Tuning a minibinder against a bacterial Nudix protein

The target is a bacterial protein containing a Nudix hydrolase domain. The site is a patch of strands and loops where acidic side chains sit among tyrosines, valines and a lysine.

Target sequence: MQKDCCFQSKNKRFRYRAAAIIVENDCVLFAGNEINDYYYSIGGGVHIGETAEEAVQREVFEETGIHYEIEHLAIIHENFFVESTGKYKGLDSHEIAFYFLMKSRGTQKLMSNSFTQGVKENMHWVPIEDLDKVVAYPVFMKSYLQSKHKEILHIVTDERL

Starting minibinder, 63 residues long: MEELRRLEERLRELADAEVYLTKRSIRVEITDRGNFYIIYFLKSLSIEEIVDYVRRFLRRVRR

Predicted starting complex, target first:
């Protein structure tokens, strides 16, 4: 069975995530759904036995219908927060996320997913210049994309306080 | 409430739009030419900033 690299110990939960930075025509791709009130990066949990590169390619294909090539690993993000909803409500969450910059295809066109899924997932291209106008995570996306980076960034956020 | 109604009126000049206030956002739902879009705006944005964004957004998706 495909199992996420995650575990819980008492009131603490660990999760390992791979996510994609996809830029086309100066817009960044985000996902959203009708239940949430924010956009989030394309991505998901890394499976046990799967590399983060394999995970991000699997998740991007599942969510967009497109096989994007990886340009490089861009960010290693340590994210500390307390779950506010759901079955993990109240847990101290510790997430490690690898963000991969994906190679541009020269188009914003995606393979239209069918509307047969139980929860609609909306894809939204947000102009980089407008990233500070919408509620989208991760919050450091605009600053990352507006600067040149030669090295992988290590970013830590802690929202438990 | 009056500000959300005014925003909705302004957006409806551009497309079939509904506006809601949520915990994190001003949620704008747009139906345009058979497509349904949801945009989550920061609550700090002015009506003009939201209208400008939606106008530019519609221009992009109608191409």
């Amino acid at each position: 069975m495909q199992k996420d690299c995650c575990f819980q110990s008492k009131n603490k939960r660990f999760r390992y995530r791979a996510a994609a930075i996809i830029v086309e025509n100066d817009c960044v791709l985000f996902a959203g759904n009708e239940i949430n009130d924010y956009y989030y990066s394309i991505g998901g949990g890394v499976h046990i036995g799967e590399t983060a590169e394999e995970a991000v390619q699997r998740e991007v294909f599942e969510e967009t219908g497109i096989h994007y090539e990886i340009e490089h690993l861009a960010i290693i993000h340590e994210n500390f927060f307390v779950e506010s909803t759901g079955k993990y409500k109240g847990l101290d969450s510790h997430e490690i996320a690898f963000y991969f910059l994906m190679k541009s295809r020269g188009t914003q066109k995606l393979m239209s997913n069918s509307f047969t899924q139980g929860v609609k997932e909306n894809m939204h291209w947000v102009p980089i210049e407008d990233l500070d106008k919408v509620v989208a995570y991760p919050v450091f996306m605009k600053s990352y994309l507006q600067s040149k980076h030669k090295e992988i960034l290590h970013i830590v956020t802690d929202e438990r306080l | 409430m009056e500000e959300l109604r005014r925003l909705e009126e302004r957006l409806r000049e551009l497309a079939d739009a509904e506006v809601y206030l949520t915990k994190r956002s001003i949620r704008v739902e747009i139906t345009d030419r058979g497509n349904f879009y949801i945009i989550y705006f920061l609550k700090s944005l002015s009506i003009e900033e939201i209208v400008d964004y939606v106008r530019r957004f519609l221009r992009r998706v109608r191409r």

All structures and binding changes here come from a computational model, and none has been measured. Each design makes one mutation in the template, meaning the best binder so far.

At the start, a binder loop meets target Asp37, and the binder's third strand lies against target Asn36 through Tyr39. The loop after that strand covers target Lys133 through Val135, while the binder's second helix reaches target Glu129 and Asp130.

Problem: Binder Tyr53, in the second helix, rests against target Asp130 and Val134. Is Y53R predicted to be harmful or helpful to the complex?

Solution: Very harmful. The model can no longer place the binder with confidence. An aromatic ring probably covers the target's valine better than a flexible, charged chain does, even with an aspartate nearby.

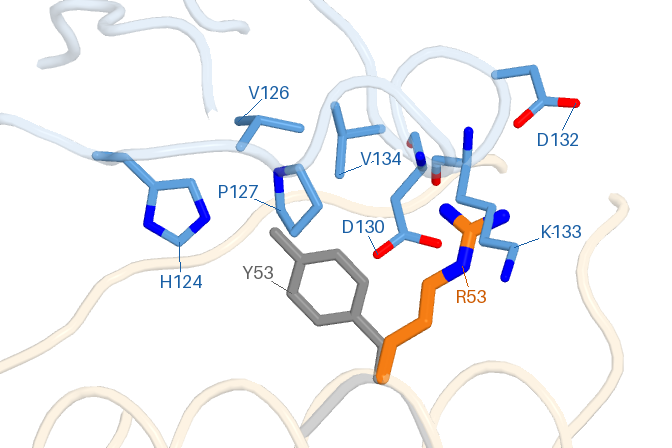
Y53R laid onto the template's pose, with the old side chain gray, the new one orange and target residues, including Asp130 and Val134, blue. The close-ups each come from a single predicted structure, whose polar contacts are dashed; the discussion ignores those that don't recur across predictions.

Problem: Binder Arg56, on the same helix, forms salt bridges with target Glu129 and Asp130, close to the like charge of target Lys133. Is the R56N variant expected to bind worse?

Solution: Yes, worse. No reliable pose emerges, but a short, neutral asparagine cannot form salt bridges, which is the likely cost.

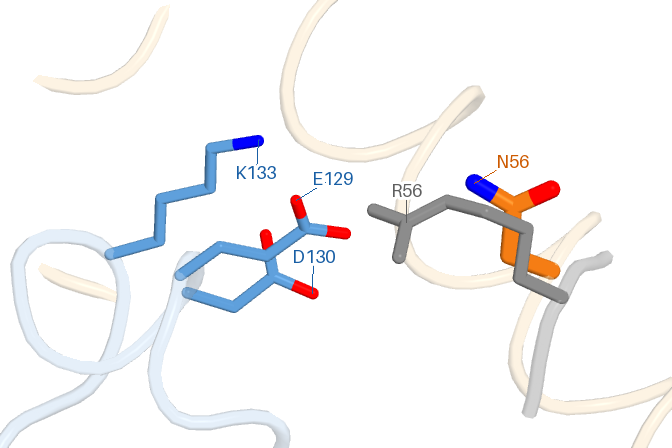
R56N with target Glu129, Asp130 and Lys133.

Problem: Binder Tyr40, in the third strand, nestles against target Asn36 through Tyr39. It hydrogen-bonds to the backbone of target Asn33 and Asn36, and pairs backbone to backbone with target Val135. Does the Y40F variant bind more tightly than the template in the model?

Solution: Yes, far more tightly, and it becomes the template. Phenylalanine keeps the packing and backbone pairing, and binder Tyr53 gains contact with target Pro127. The hydroxyl's hydrogen bonds are gone, so perhaps they never repaid the cost of taking that group out of water.

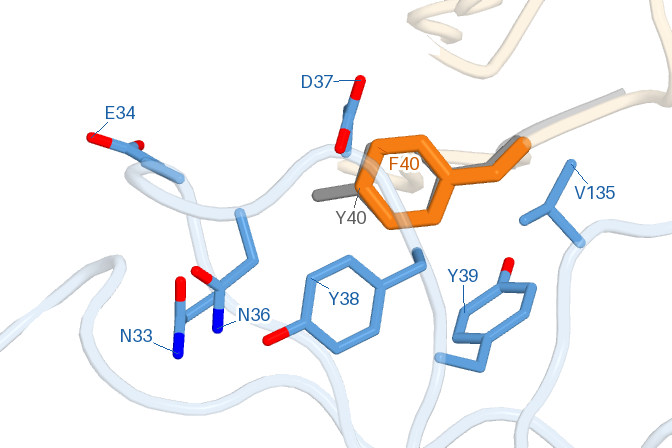
Y40F with target Asn33, Asn36 through Tyr39, and Val135.

Problem: Binder Leu42, in the loop after that strand, touches target Lys133, Val134 and Val135 and shares a backbone hydrogen bond with the lysine. Does L42R improve predicted binding?

Solution: No, it makes it much worse. Arginine keeps that bond and adds others to the backbone of target Asp132 and Val134, but leaves Val135. A long, positive side chain may fit poorly beside the target's lysine.

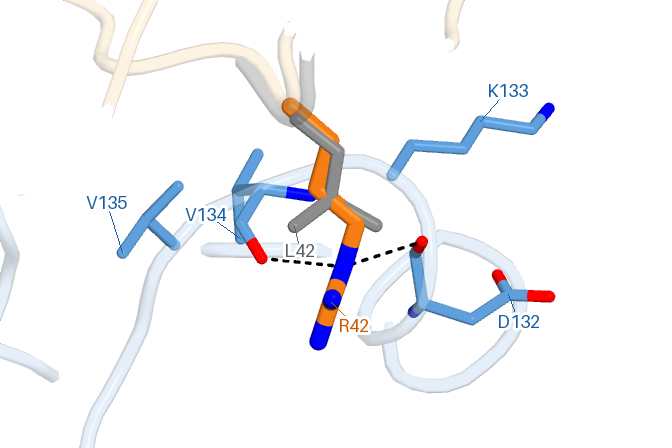
L42R with target Asp132 through Val135.

Problem: In the template, binder loop residue Ser25 hydrogen-bonds to the backbone of target Asp37. Is the S25Y variant a predicted improvement?

Solution: No, it's a big step backward, and the binder's placement becomes uncertain. Tyrosine is probably too bulky to reproduce serine's close approach to the backbone.

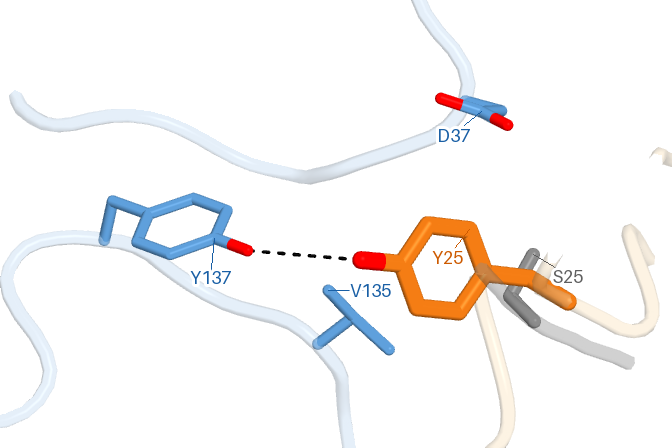
S25Y with target Asp37, Val135 and Tyr137.

Problem: Binder Phe40 lays its ring against target Asn36 through Tyr39. Does modelled binding survive F40R intact?

Solution: No, it weakens sharply. Arginine bonds to the backbone of target Asn33 and Asn36, as tyrosine does, but no longer packs against Asn36. Binder Ser25 loses its hydrogen bond, and binder Tyr53 slips off target Pro127. Polar bonds seem a poor substitute for a nonpolar ring here.

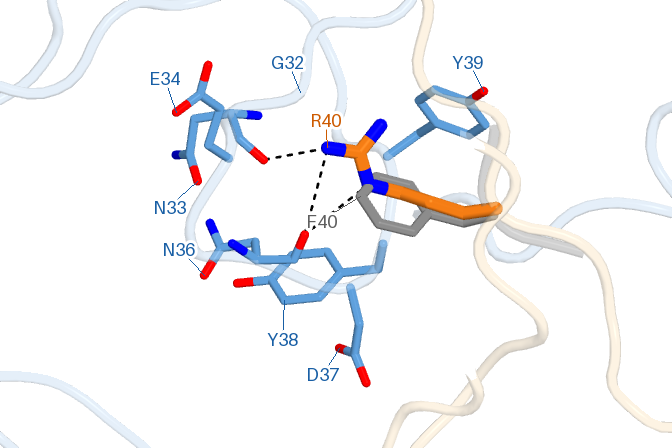
F40R with target Asn33 and Asn36 through Tyr39.

Problem: With Y40F in place, binder Arg56 still bridges to target Glu129 and Asp130. Is R56N predicted to be harmful or helpful in this setting?

Solution: Very harmful. Asparagine finds no lasting contact, and binder Tyr53 loses target Pro127. The salt bridges apparently outweigh any repulsion from target Lys133.

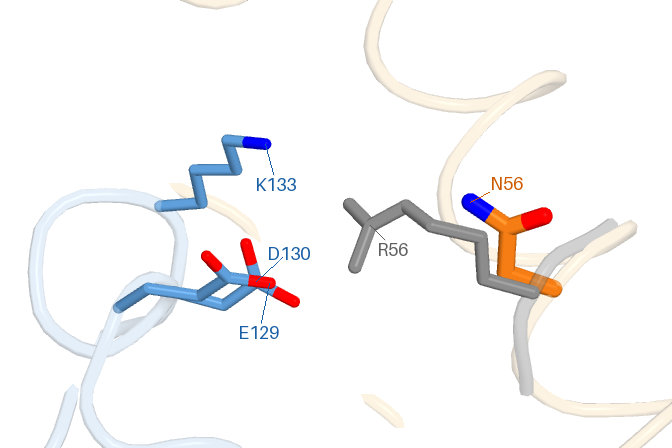
R56N beside target Glu129, Asp130 and Lys133.

Problem: Binder loop residue Leu45 leans on target Lys133. Is the L45V variant expected to bind worse?

Solution: Yes, worse. Valine still touches the lysine, though binder Ser25 loses its bond to target Asp37. Leucine's extra reach may let it cover the lysine's hydrocarbon stem without shifting the binder.

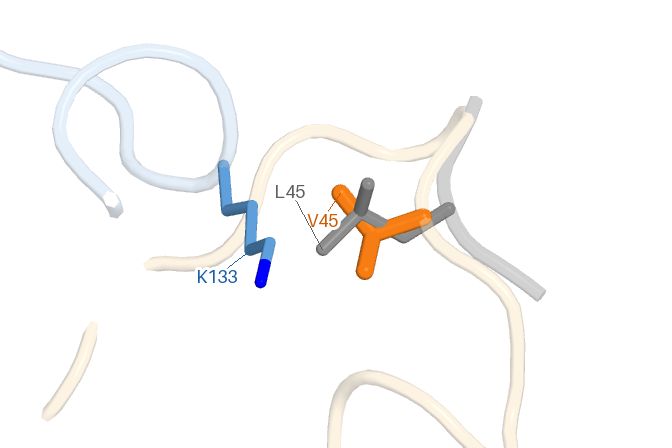
L45V with target Lys133.

Problem: Binder Phe40 contacts target Asn36, Asp37, Tyr38 and Tyr39. Does the F40I variant bind more tightly than the template in the model?

Solution: No, far less tightly. Isoleucine trades packing against target Asn36 for Val135, and its backbone bonds to target Tyr39. Binder Arg24 gains a hydrogen bond to target Tyr137, but binder Lys23 and Ser25 lose theirs to target Asp37. The position appears to need a flat shape as well as hydrophobicity.

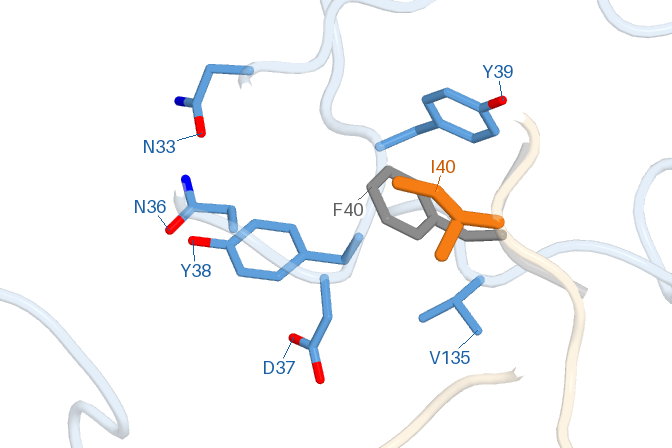
F40I with target Asn36 through Tyr39 and Val135.

Problem: Binder Leu42 sits against target Lys133 through Val135. Does L42F improve predicted binding?

Solution: No, it makes it worse. The ring keeps leucine's contacts and adds target Asp132, while binder Phe41 picks up target Val134. These contacts don't explain the decline, although the larger side chain may crowd the loop.

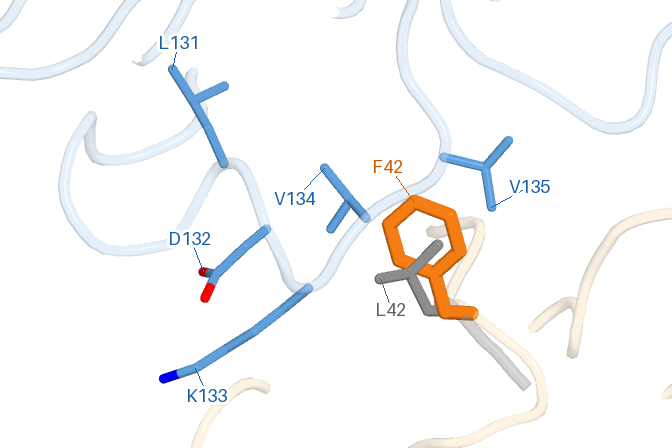
L42F with target Leu131 through Val135.

Problem: Binder Leu45 has target Lys133 as its partner. Is the L45Q variant a predicted improvement over the template?

Solution: No, it's a large step backward. Glutamine has no stable hold on the target. Farther off, binder Lys23 and Arg27 lose hydrogen bonds to target Asp37 and Glu34, respectively, and binder Phe40 leaves target Asn36. Leucine's nonpolar contact may help seat the whole binder.

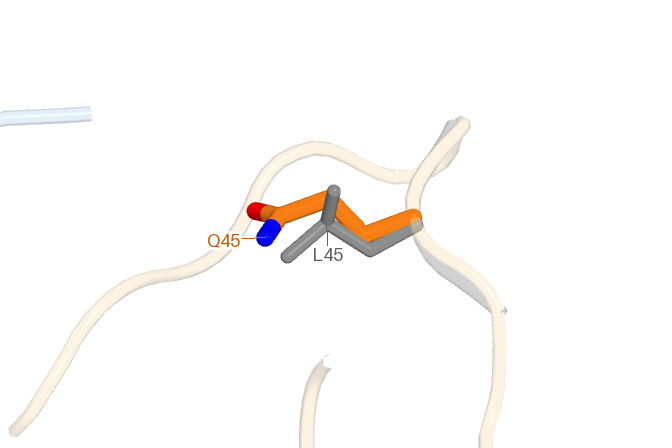
L45Q, with the template laid onto the new pose.

Problem: Binder Leu42 combines a backbone bond to target Lys133 with packing against that lysine, Val134 and Val135. Does modelled binding survive L42T intact?

Solution: Yes, roughly intact, and the template keeps leucine. Threonine retains everything except the contact with target Val135, which therefore looks dispensable. That points to size as a likely problem shared by arginine and phenylalanine here.

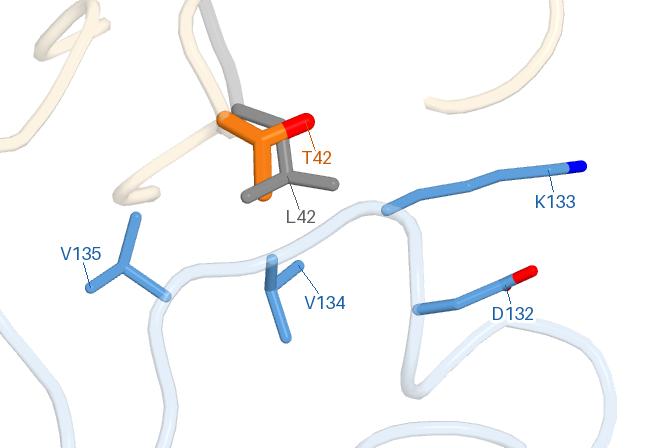
L42T with target Asp132 through Val135.

Problem: Binder Phe40 spans the target stretch from Asn36 to Tyr39. Is F40M predicted to be harmful or helpful to the complex?

Solution: Very harmful. Methionine keeps the backbone pairing and most of the packing but misses target Asn36, and binder Ser25 lets go of target Asp37. A flexible chain probably cannot fill this space as a rigid ring does.

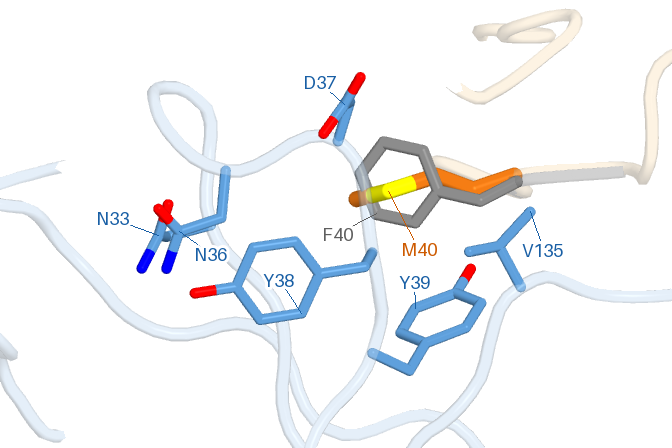
F40M with target Asn36 through Tyr39 and Val135.

Problem: Binder Met1, at the very start of the chain, makes no consistent contact with the target. Is the M1S variant expected to bind worse?

Solution: Yes, much worse. Serine makes no consistent contact either, yet the binder adopts a different pose. The local contacts offer no explanation.

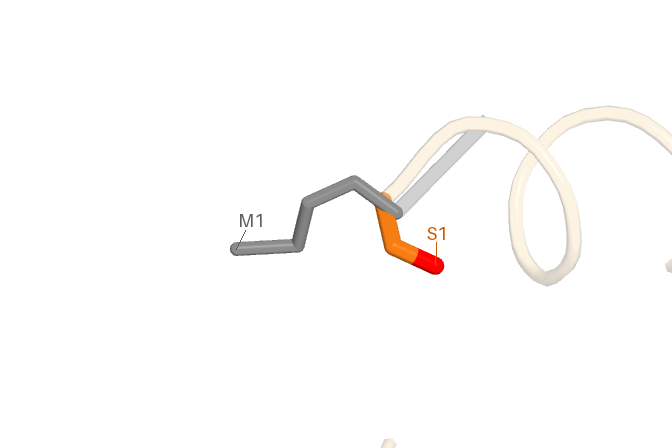
M1S, with the template laid onto the new pose.

Problem: Binder Phe40 meets target Asn36 through Tyr39 with its side chain and target Val135 with its backbone. Does the F40A variant bind more tightly than the template in the model?

Solution: No, far less tightly, and the model finds no convincing way to dock it. Cutting the side chain back to a methyl group presumably leaves a hole in the interface.

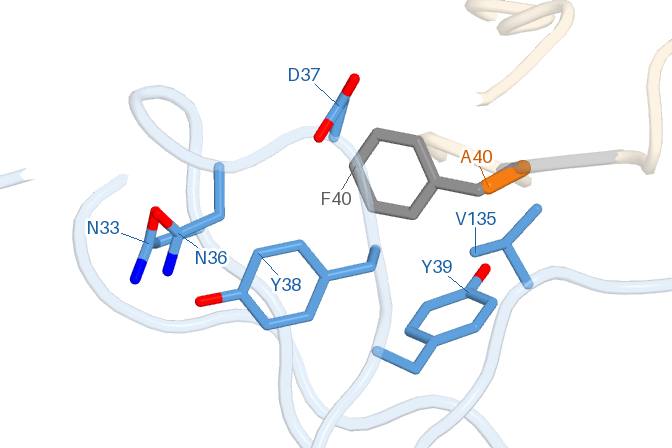
F40A laid onto the template's pose, with target Asn36 through Tyr39 and Val135.

Problem: In the template, binder Ile38, in the third strand, contributes only a hydrogen bond from its backbone to target Tyr39. Does I38R improve predicted binding?

Solution: Yes, and this design becomes the template. Arginine keeps that bond, lies along target Asn33 and Glu34, and hydrogen-bonds to target Asn122. Its length and polar tip likely suit this polar patch, and the nearby glutamate may favor its charge, though no salt bridge is modelled.

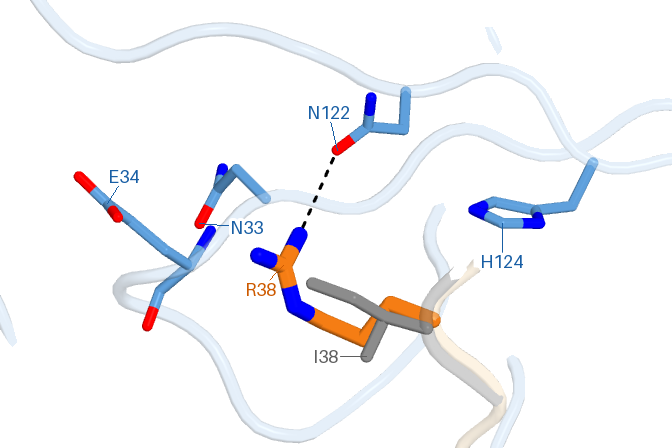
I38R with target Asn33, Glu34, Asn122 and His124.

Problem: Binder loop residue Lys23 hydrogen-bonds to target Asp37 through its backbone. Is the K23A variant a predicted improvement over the template?

Solution: No, it's on par, so lysine stays. Alanine makes the same bond, although binder Arg24 loses touch with target Val135. The lysine side chain seems to matter little.

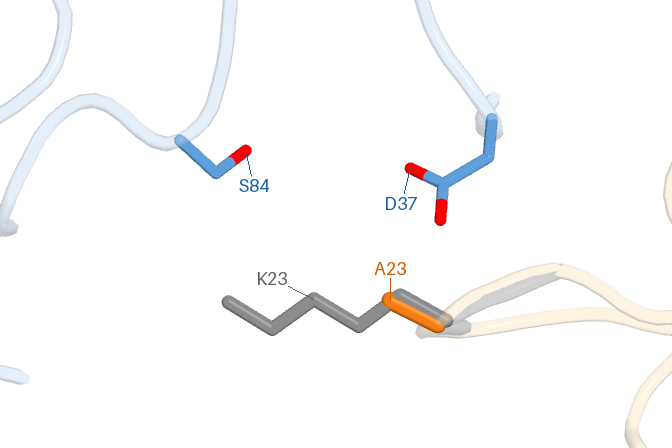
K23A with target Asp37 and Ser84.

The best design overall is Y40F/I38R. It has a confidently modelled interface and is predicted to bind far better than the starting minibinder.

Final sequence: MEELRRLEERLRELADAEVYLTKRSIRVEITDRGNFYRIFFLKSLSIEEIVDYVRRFLRRVRR

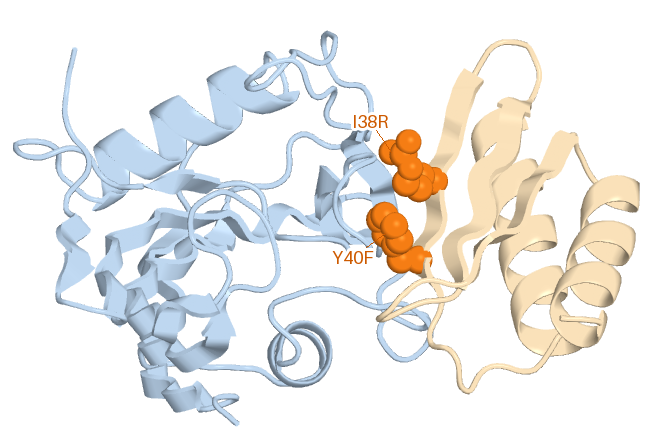
The final complex, with the target pale blue, the binder pale orange and the Y40F/I38R side chains as orange spheres.

For this target, the predictions favor a binder strand with phenylalanine at position 40, against target Asn36 through Tyr39, and arginine at 38, reaching target Asn122. On the binder's second helix, they favor keeping the aromatic Tyr53 over target Pro127 and Val134, and the positive Arg56 beside target Glu129 and Asp130. In the binder's loops, they favor a small hydrogen-bonding serine at 25, leucine at 45, and a modestly sized leucine or threonine at 42. Binder position 23 works through its backbone and tolerates alanine, while its neighbors Thr22 and Arg24 also hold target Asp37 but are untested.

The changes to avoid in the binder, by these predictions, are adding a hydroxyl to the ring at 40 or removing that ring, adding bulk at 25 or 42, making 45 shorter or polar, and giving up the ring at 53 or the charge at 56. Although the site is acidic, a new arginine is favored only at 38 among the positions tried, and is strongly disfavored at 40, 42 and 53, where it replaces a side chain that already packs against the target.